The target was a bacterial homolog of stage 0 sporulation protein A.

Target sequence: MKKTILVIDDSPFVVNQIKEITAHTEYEVIGHAKTGEAGIEIFKELHPDIITLDIIMPGIDGMETAKEILNLDADANILMLSSLCDNGTLEEVKSIGLKYLLPKPIEAGLLLATFELLTKR

Starting minibinder sequence: SREERQRRLLRRHVRHLAAKMPPEGQRVAEAALEQGLSYEAYAEIKSEFDGDEPGFAAFLQKKLREILAAAQ

All structures and outcomes described here are computational predictions, and none was measured in the laboratory.

The first mutant, A43E, replaced an alanine in the binder's third helix that rested against target P58. The predicted effect was strongly negative, and the starting design remained the parent sequence. The mutant could not be placed on the target with confidence, probably because a long, charged glutamate suited such a close nonpolar contact poorly.

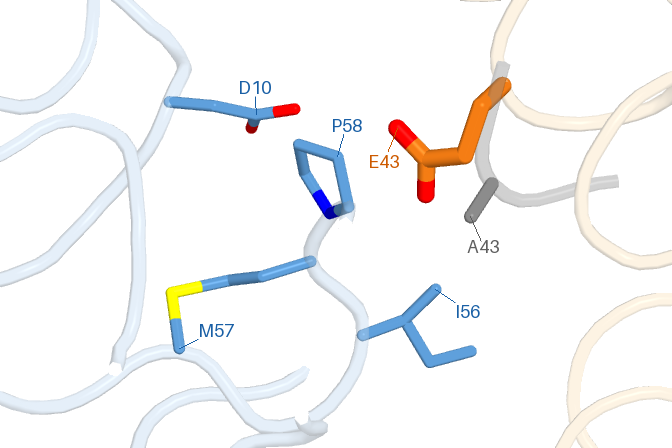
Binder mutation A43E, with the old side chain in gray, the new one in orange, and target D10, I56, M57 and P58 in blue. Throughout, dashed lines are the polar contacts of just the one model drawn; only those that persist from model to model count as bonds in the text.

In L9M/Y42M, methionine replaced both a first-helix leucine lying against target I55 and D61 and a third-helix tyrosine touching target I56. This mutant was predicted to bind far worse and was discarded. No reliable complex emerged. Flexible methionines may have failed to reproduce the original shapes, although the two mutations were not tested separately.

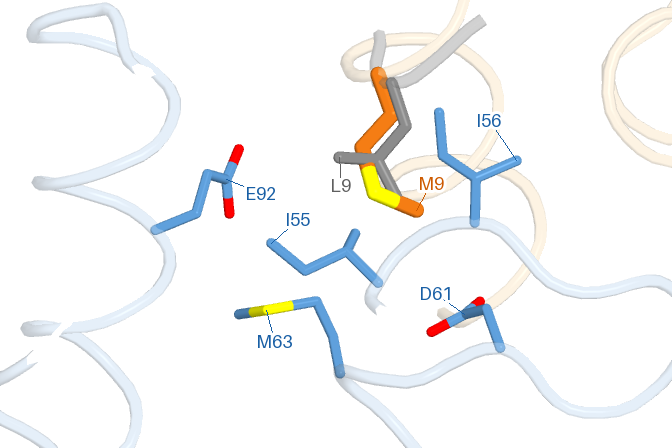
Binder mutation L9M beside target I55, I56, D61, M63 and E92.

R12L removed a first-helix arginine that contacted target G88 and formed a salt bridge with target E92. It was predicted to be severely damaging and was not kept. The binding geometry became uncertain, suggesting that leucine's nonpolar surface could not substitute for the reach and charge of arginine.

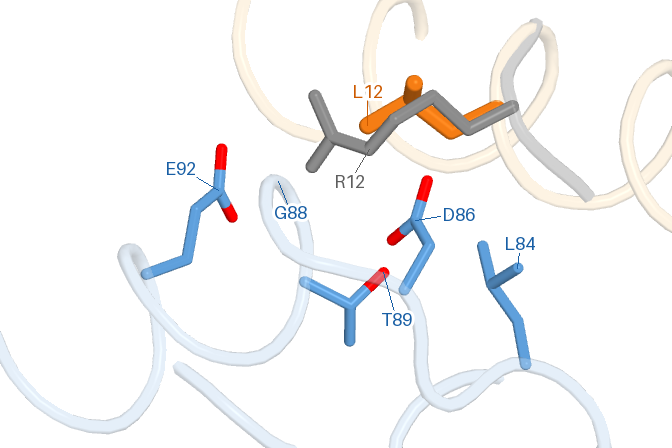
Binder mutation R12L with target L84, D86, G88, T89 and E92.

R2P/Y42G/K46N/S47E altered the first and third helices. Binder R2 had paired with target E64, Y42 had leaned on target I56, and S47 had grazed target D10 and P58. Binder K46 had formed salt bridges with target D10 and D54, while touching target I56 and hydrogen bonding to its backbone. The result was a much poorer predicted binder, and the parent sequence stood. No dependable placement was found. Lost charge pairs, lost aromatic packing and a new acid near target D10 could all have contributed.

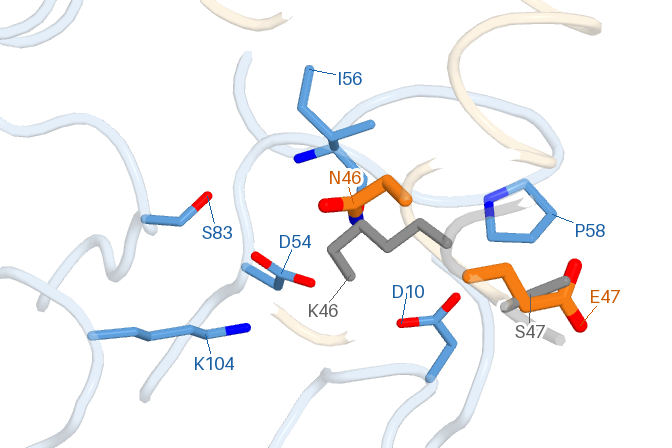
Binder mutations K46N and S47E near target D10, D54, I56, P58 and K104.

H13I changed a first-helix histidine that lay against target I56 and L84 and hydrogen bonded to target S82. The predicted effect was negative, so histidine stayed. Isoleucine preserved the nonpolar contacts but gave up the hydrogen bond, apparently with no new packing to compensate.

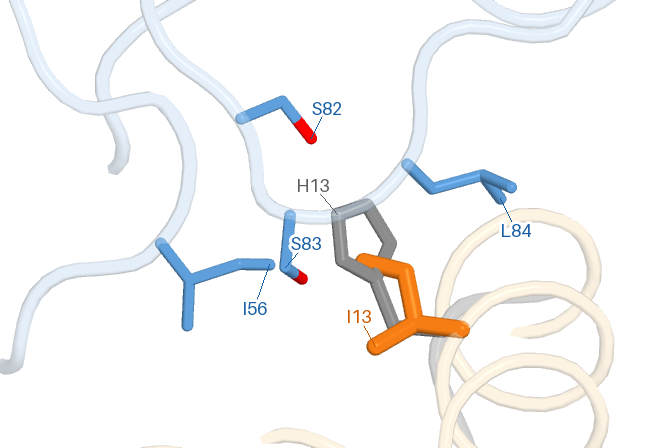
Binder mutation H13I beside target I56, S82, S83 and L84.

R12T/H16M/Y39V/A43D again changed the binder residues facing target E92 and P58. It also replaced first-helix H16, which touched target L84 and hydrogen bonded to the target S83 backbone, and third-helix Y39, which touched target I56 and D61 and hydrogen bonded to the target M57 backbone. The combination was predicted to be highly damaging and was dropped. It yielded no trustworthy complex. The earlier losses at binder positions 12 and 43 offered a plausible explanation, leaving the roles of H16M and Y39V unresolved.

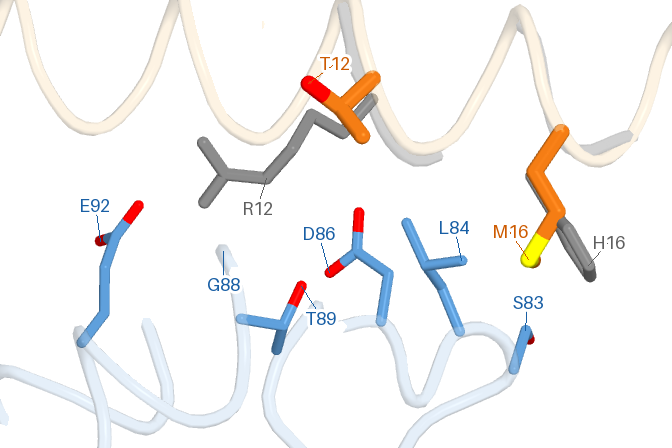
Binder mutations R12T and H16M, laid onto the parent's pose, with target S83, L84, D86 and E92.

H13F returned to the histidine that met target I56, S82 and L84. This mutant was predicted to bind better and became the parent sequence. Phenylalanine lost the hydrogen bond but retained the contacts with target I56 and L84 and also reached target I55, while binder S47 settled against target P58. Since isoleucine had not helped, the size and flat shape of the ring probably mattered more than hydrophobicity alone.

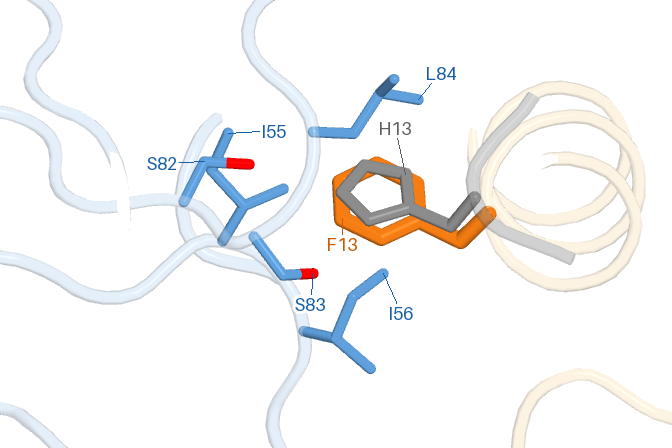
Binder mutation H13F with target I55, I56, S82, S83 and L84.

F13H/S47D restored histidine in place of the ring touching target I55, I56 and L84, and replaced the third-helix serine now lying against target D10 and P58. The predicted effect was strongly negative, and neither mutation was retained. The binder's position became uncertain. Because the loss exceeded the earlier gain from phenylalanine, the aspartate probably added a penalty, perhaps through repulsion from target D10.

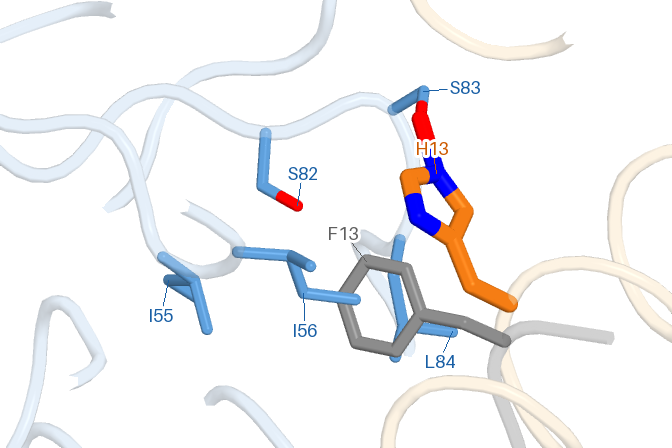
Binder mutation F13H near target I55, I56, S82 and L84.

F13W/G51L enlarged the same ring and replaced a binder loop glycine that only brushed the target's own F13. Predicted binding was far worse, and the pair was rejected. No well-defined complex was obtained. Tryptophan may have been too bulky for the site, or the loop may have needed glycine's flexibility.

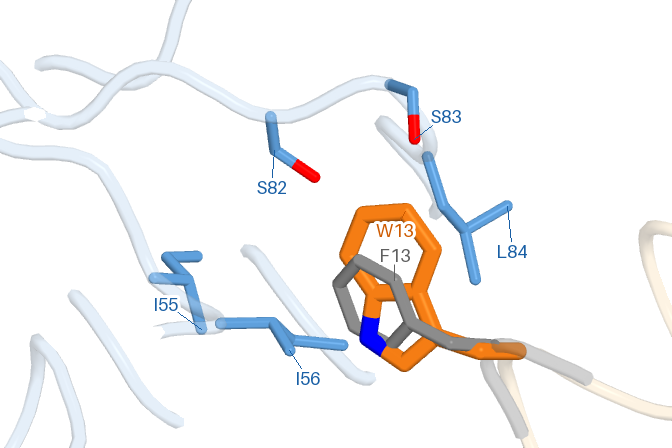
Binder mutation F13W beside target I55, I56, S83 and L84.

In L10M/F13D/V28T/D50P, binder F13 was the only mutated residue with firm contacts, to target I55, I56 and L84. Binder L10 and V28, in the first and second helices, had no stable partners, and loop residue D50 skimmed target P12 and F13. The mutant was a poorer predicted binder and was set aside. Binder D13 still touched target I56 and hydrogen bonded to target S83, M10 grazed target I56, and P50 grazed target F13. Elsewhere, binder R12 gained contact with target L84, and binder L9 lost its packing against target D61. The new hydrogen bond may not have repaid the loss of the ring, though the other mutations could have contributed.

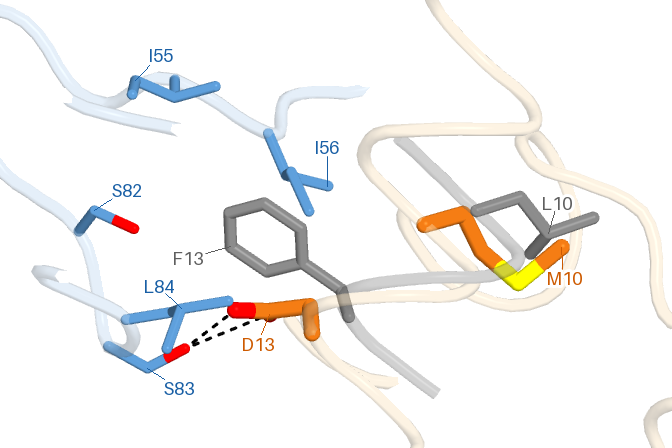
Binder mutations F13D and L10M with target I55, I56, S83 and L84.

R7Q/L17E changed two first-helix residues, neither in steady contact with the target. The pair was predicted to be advantageous and joined H13F in the parent sequence. Binder Q7 stayed off the interface and E17 only just reached target S83. In the third helix, however, binder E40 gained a hydrogen bond to the target G59 backbone, and binder A43 met target M57. The benefit may have come from a small shift in how the binder sat, but the mutated residues' own contacts did not explain it.

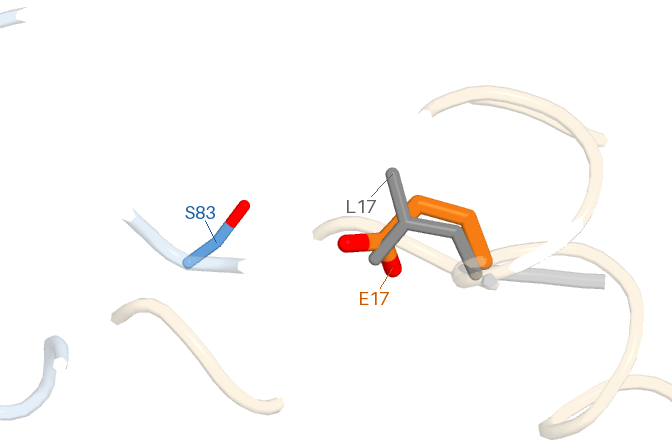
Binder mutation L17E beside target S83.

R11E reversed the charge of another first-helix residue with no stable target partner. It was predicted to bind much worse and was not carried forward. The glutamate also lacked a partner, but its neighbours lost contacts: binder R12 gave up a salt bridge it had by then formed with target D86, binder F13 left target I55, and binder H16 lost its hydrogen bond to target S83. New contacts appeared from binder R5 to target E64 and from binder D50 to target S11 and P12. Possibly the charge reversal unsettled the helix against this acidic target surface.

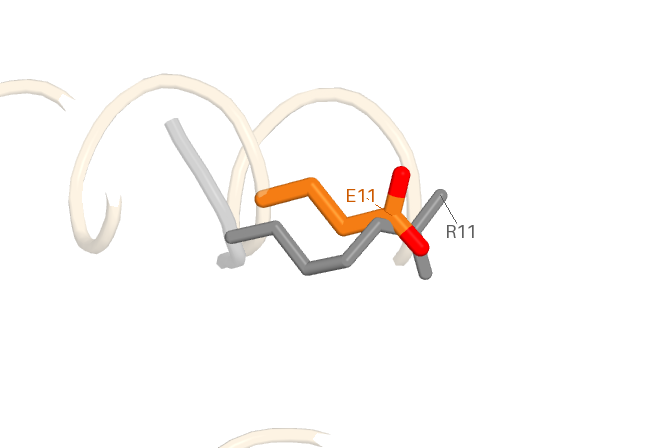
Binder mutation R11E, with no target residue close enough to be drawn.

A31R/E44R introduced arginines at a second-helix position without steady target contact and a third-helix position resting on target P58. The pair was predicted to be tolerated, with essentially no change, and the parent sequence was retained. Binder R31 found no partner and R44 merely brushed target P58. Binder Y39 gained contact with target D61, whereas binder D52 and E53 lost target F13 and P105, respectively, so gains and losses may have cancelled.

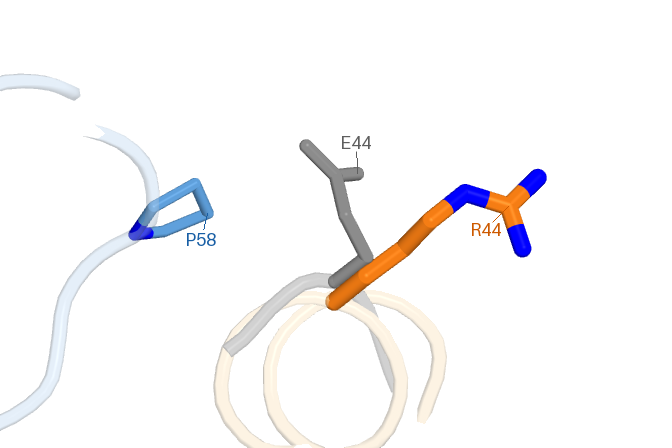
Binder mutation E44R next to target P58.

F13Q/E44R/G55E/R65E replaced the ring facing target I55, I56 and L84, the glutamate on target P58, and two fourth-helix residues without lasting contacts. The predicted effect was large and negative, and the mutant was discarded. Binder Q13 kept target I56 and L84 and hydrogen bonded to target S83, but missed target I55; binder R44 again grazed target P58. Among other shifts, the salt bridge from binder R2 to target E64 gave way to simple contact, and binder L9 left target I56. Loss of the ring and added acidic residues were both plausible causes.

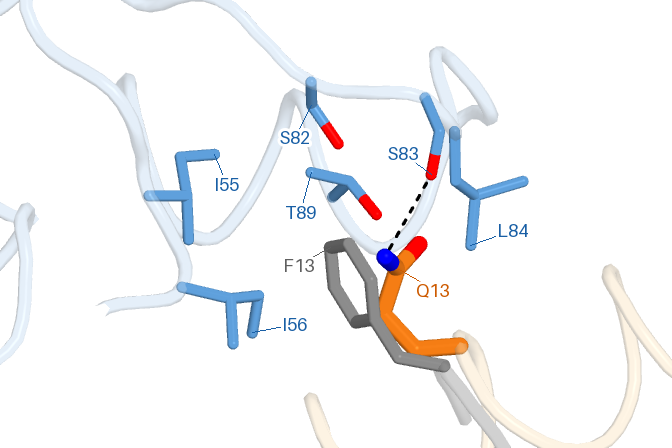
Binder mutation F13Q with target I55, I56, S83, L84 and T89.

A31R/E44R/F49Y/F56L combined the earlier arginine pair with mutations of two phenylalanines, one in a loop and one in the fourth helix. Of the original residues, only binder E44 had steadily touched the target, at P58. The predicted effect was positive, and all four mutations were adopted. Binder R44 lay against target P58, while the other three stayed off the interface. Binder H16 and E53 gained packing against target S83, and binder L9 lost target I56. As the arginine pair alone had been neutral, the gain appeared to require F49Y, F56L or both, perhaps through an adjustment of the binder's own packing.

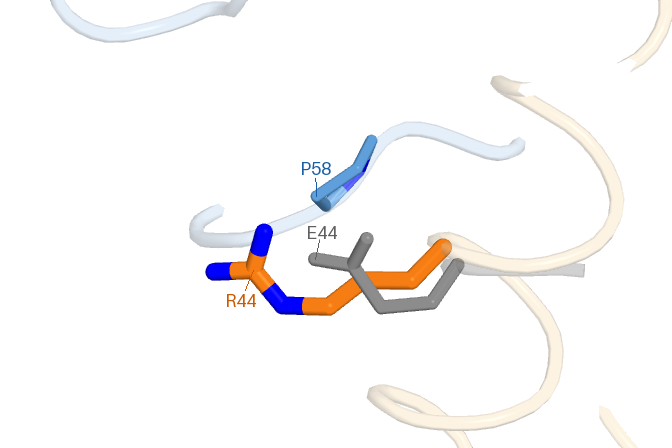
Binder mutation E44R shown with target P58.

Q6I/R12Y/F13Q/K46F changed four interface residues. Binder Q6 had hydrogen bonded to target D61 and the target G59 backbone, while R12 had lain along target L84, G88 and T89, hydrogen bonding to T89 and pairing with target D86. Binder F13 had covered target I55, I56 and L84, and K46 had paired with target D10 and D54. This mutant was predicted to be severely damaging and was rejected. It could not be positioned reliably, probably because so much polar anchoring was removed along with the ring at position 13.

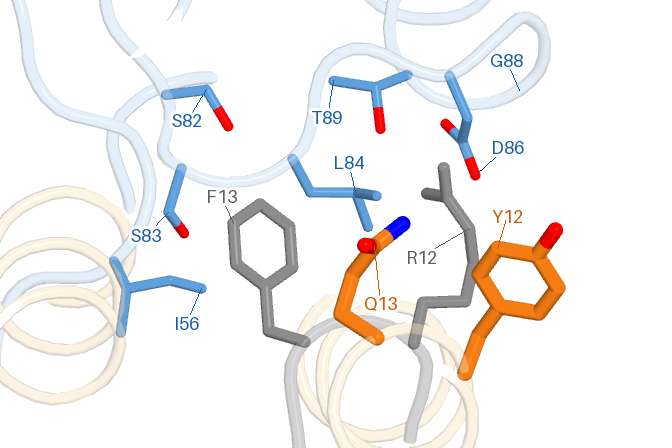
Binder mutations R12Y and F13Q, laid onto the parent's pose, with target I56, L84, D86, G88 and T89.

The best design therefore carried R7Q/H13F/L17E/A31R/E44R/F49Y/F56L. It was predicted to bind far better than the starting design, with a confidently modelled interface.

Final sequence: SREERQQRLLRRFVRHEAAKMPPEGQRVAERALEQGLSYEAYARIKSEYDGDEPGLAAFLQKKLREILAAAQ

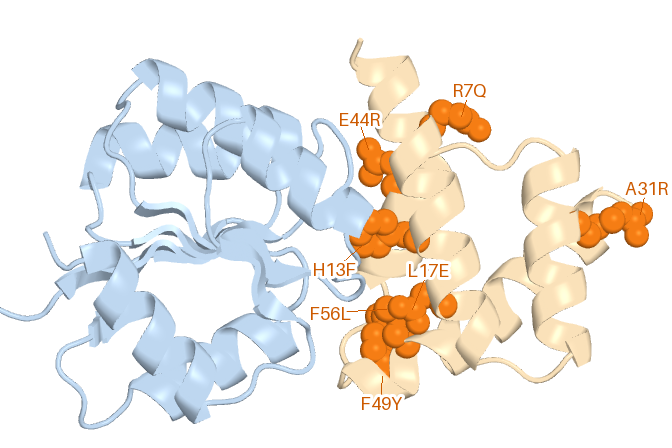
The whole final complex, with the target in pale blue, the binder in pale orange, and side chains that differ from the start as orange spheres.

Overall, the predictions favored a nonpolar centre over target I55, I56, P58 and L84, supplied by binder L9, F13, Y39, Y42 and A43. Single mutations gave the clearest support to phenylalanine at position 13, a small residue rather than glutamate at 43, and arginine at 12. Around this centre, the favored designs met the target's acids with basic side chains: binder R2 and R5 near target E64 and D61, R8 at target E92, R12 at target D86, and K46 at target D10 and D54. Binder Q6, H16, Y39 and E40 added hydrogen bonds to the target backbone, though their individual contributions were not isolated.

The predictions disfavored glutamate at binder positions 11 and 43, leucine at 12 and isoleucine at 13. Less certainly, since the mutations came in groups, they disfavored acids at 47, aspartate, glutamine or tryptophan at 13, and replacement of L9, Y42 or K46. They favored keeping the nonpolar centre and its basic rim intact, with further gains coming from positions at or beyond the edge of the interface.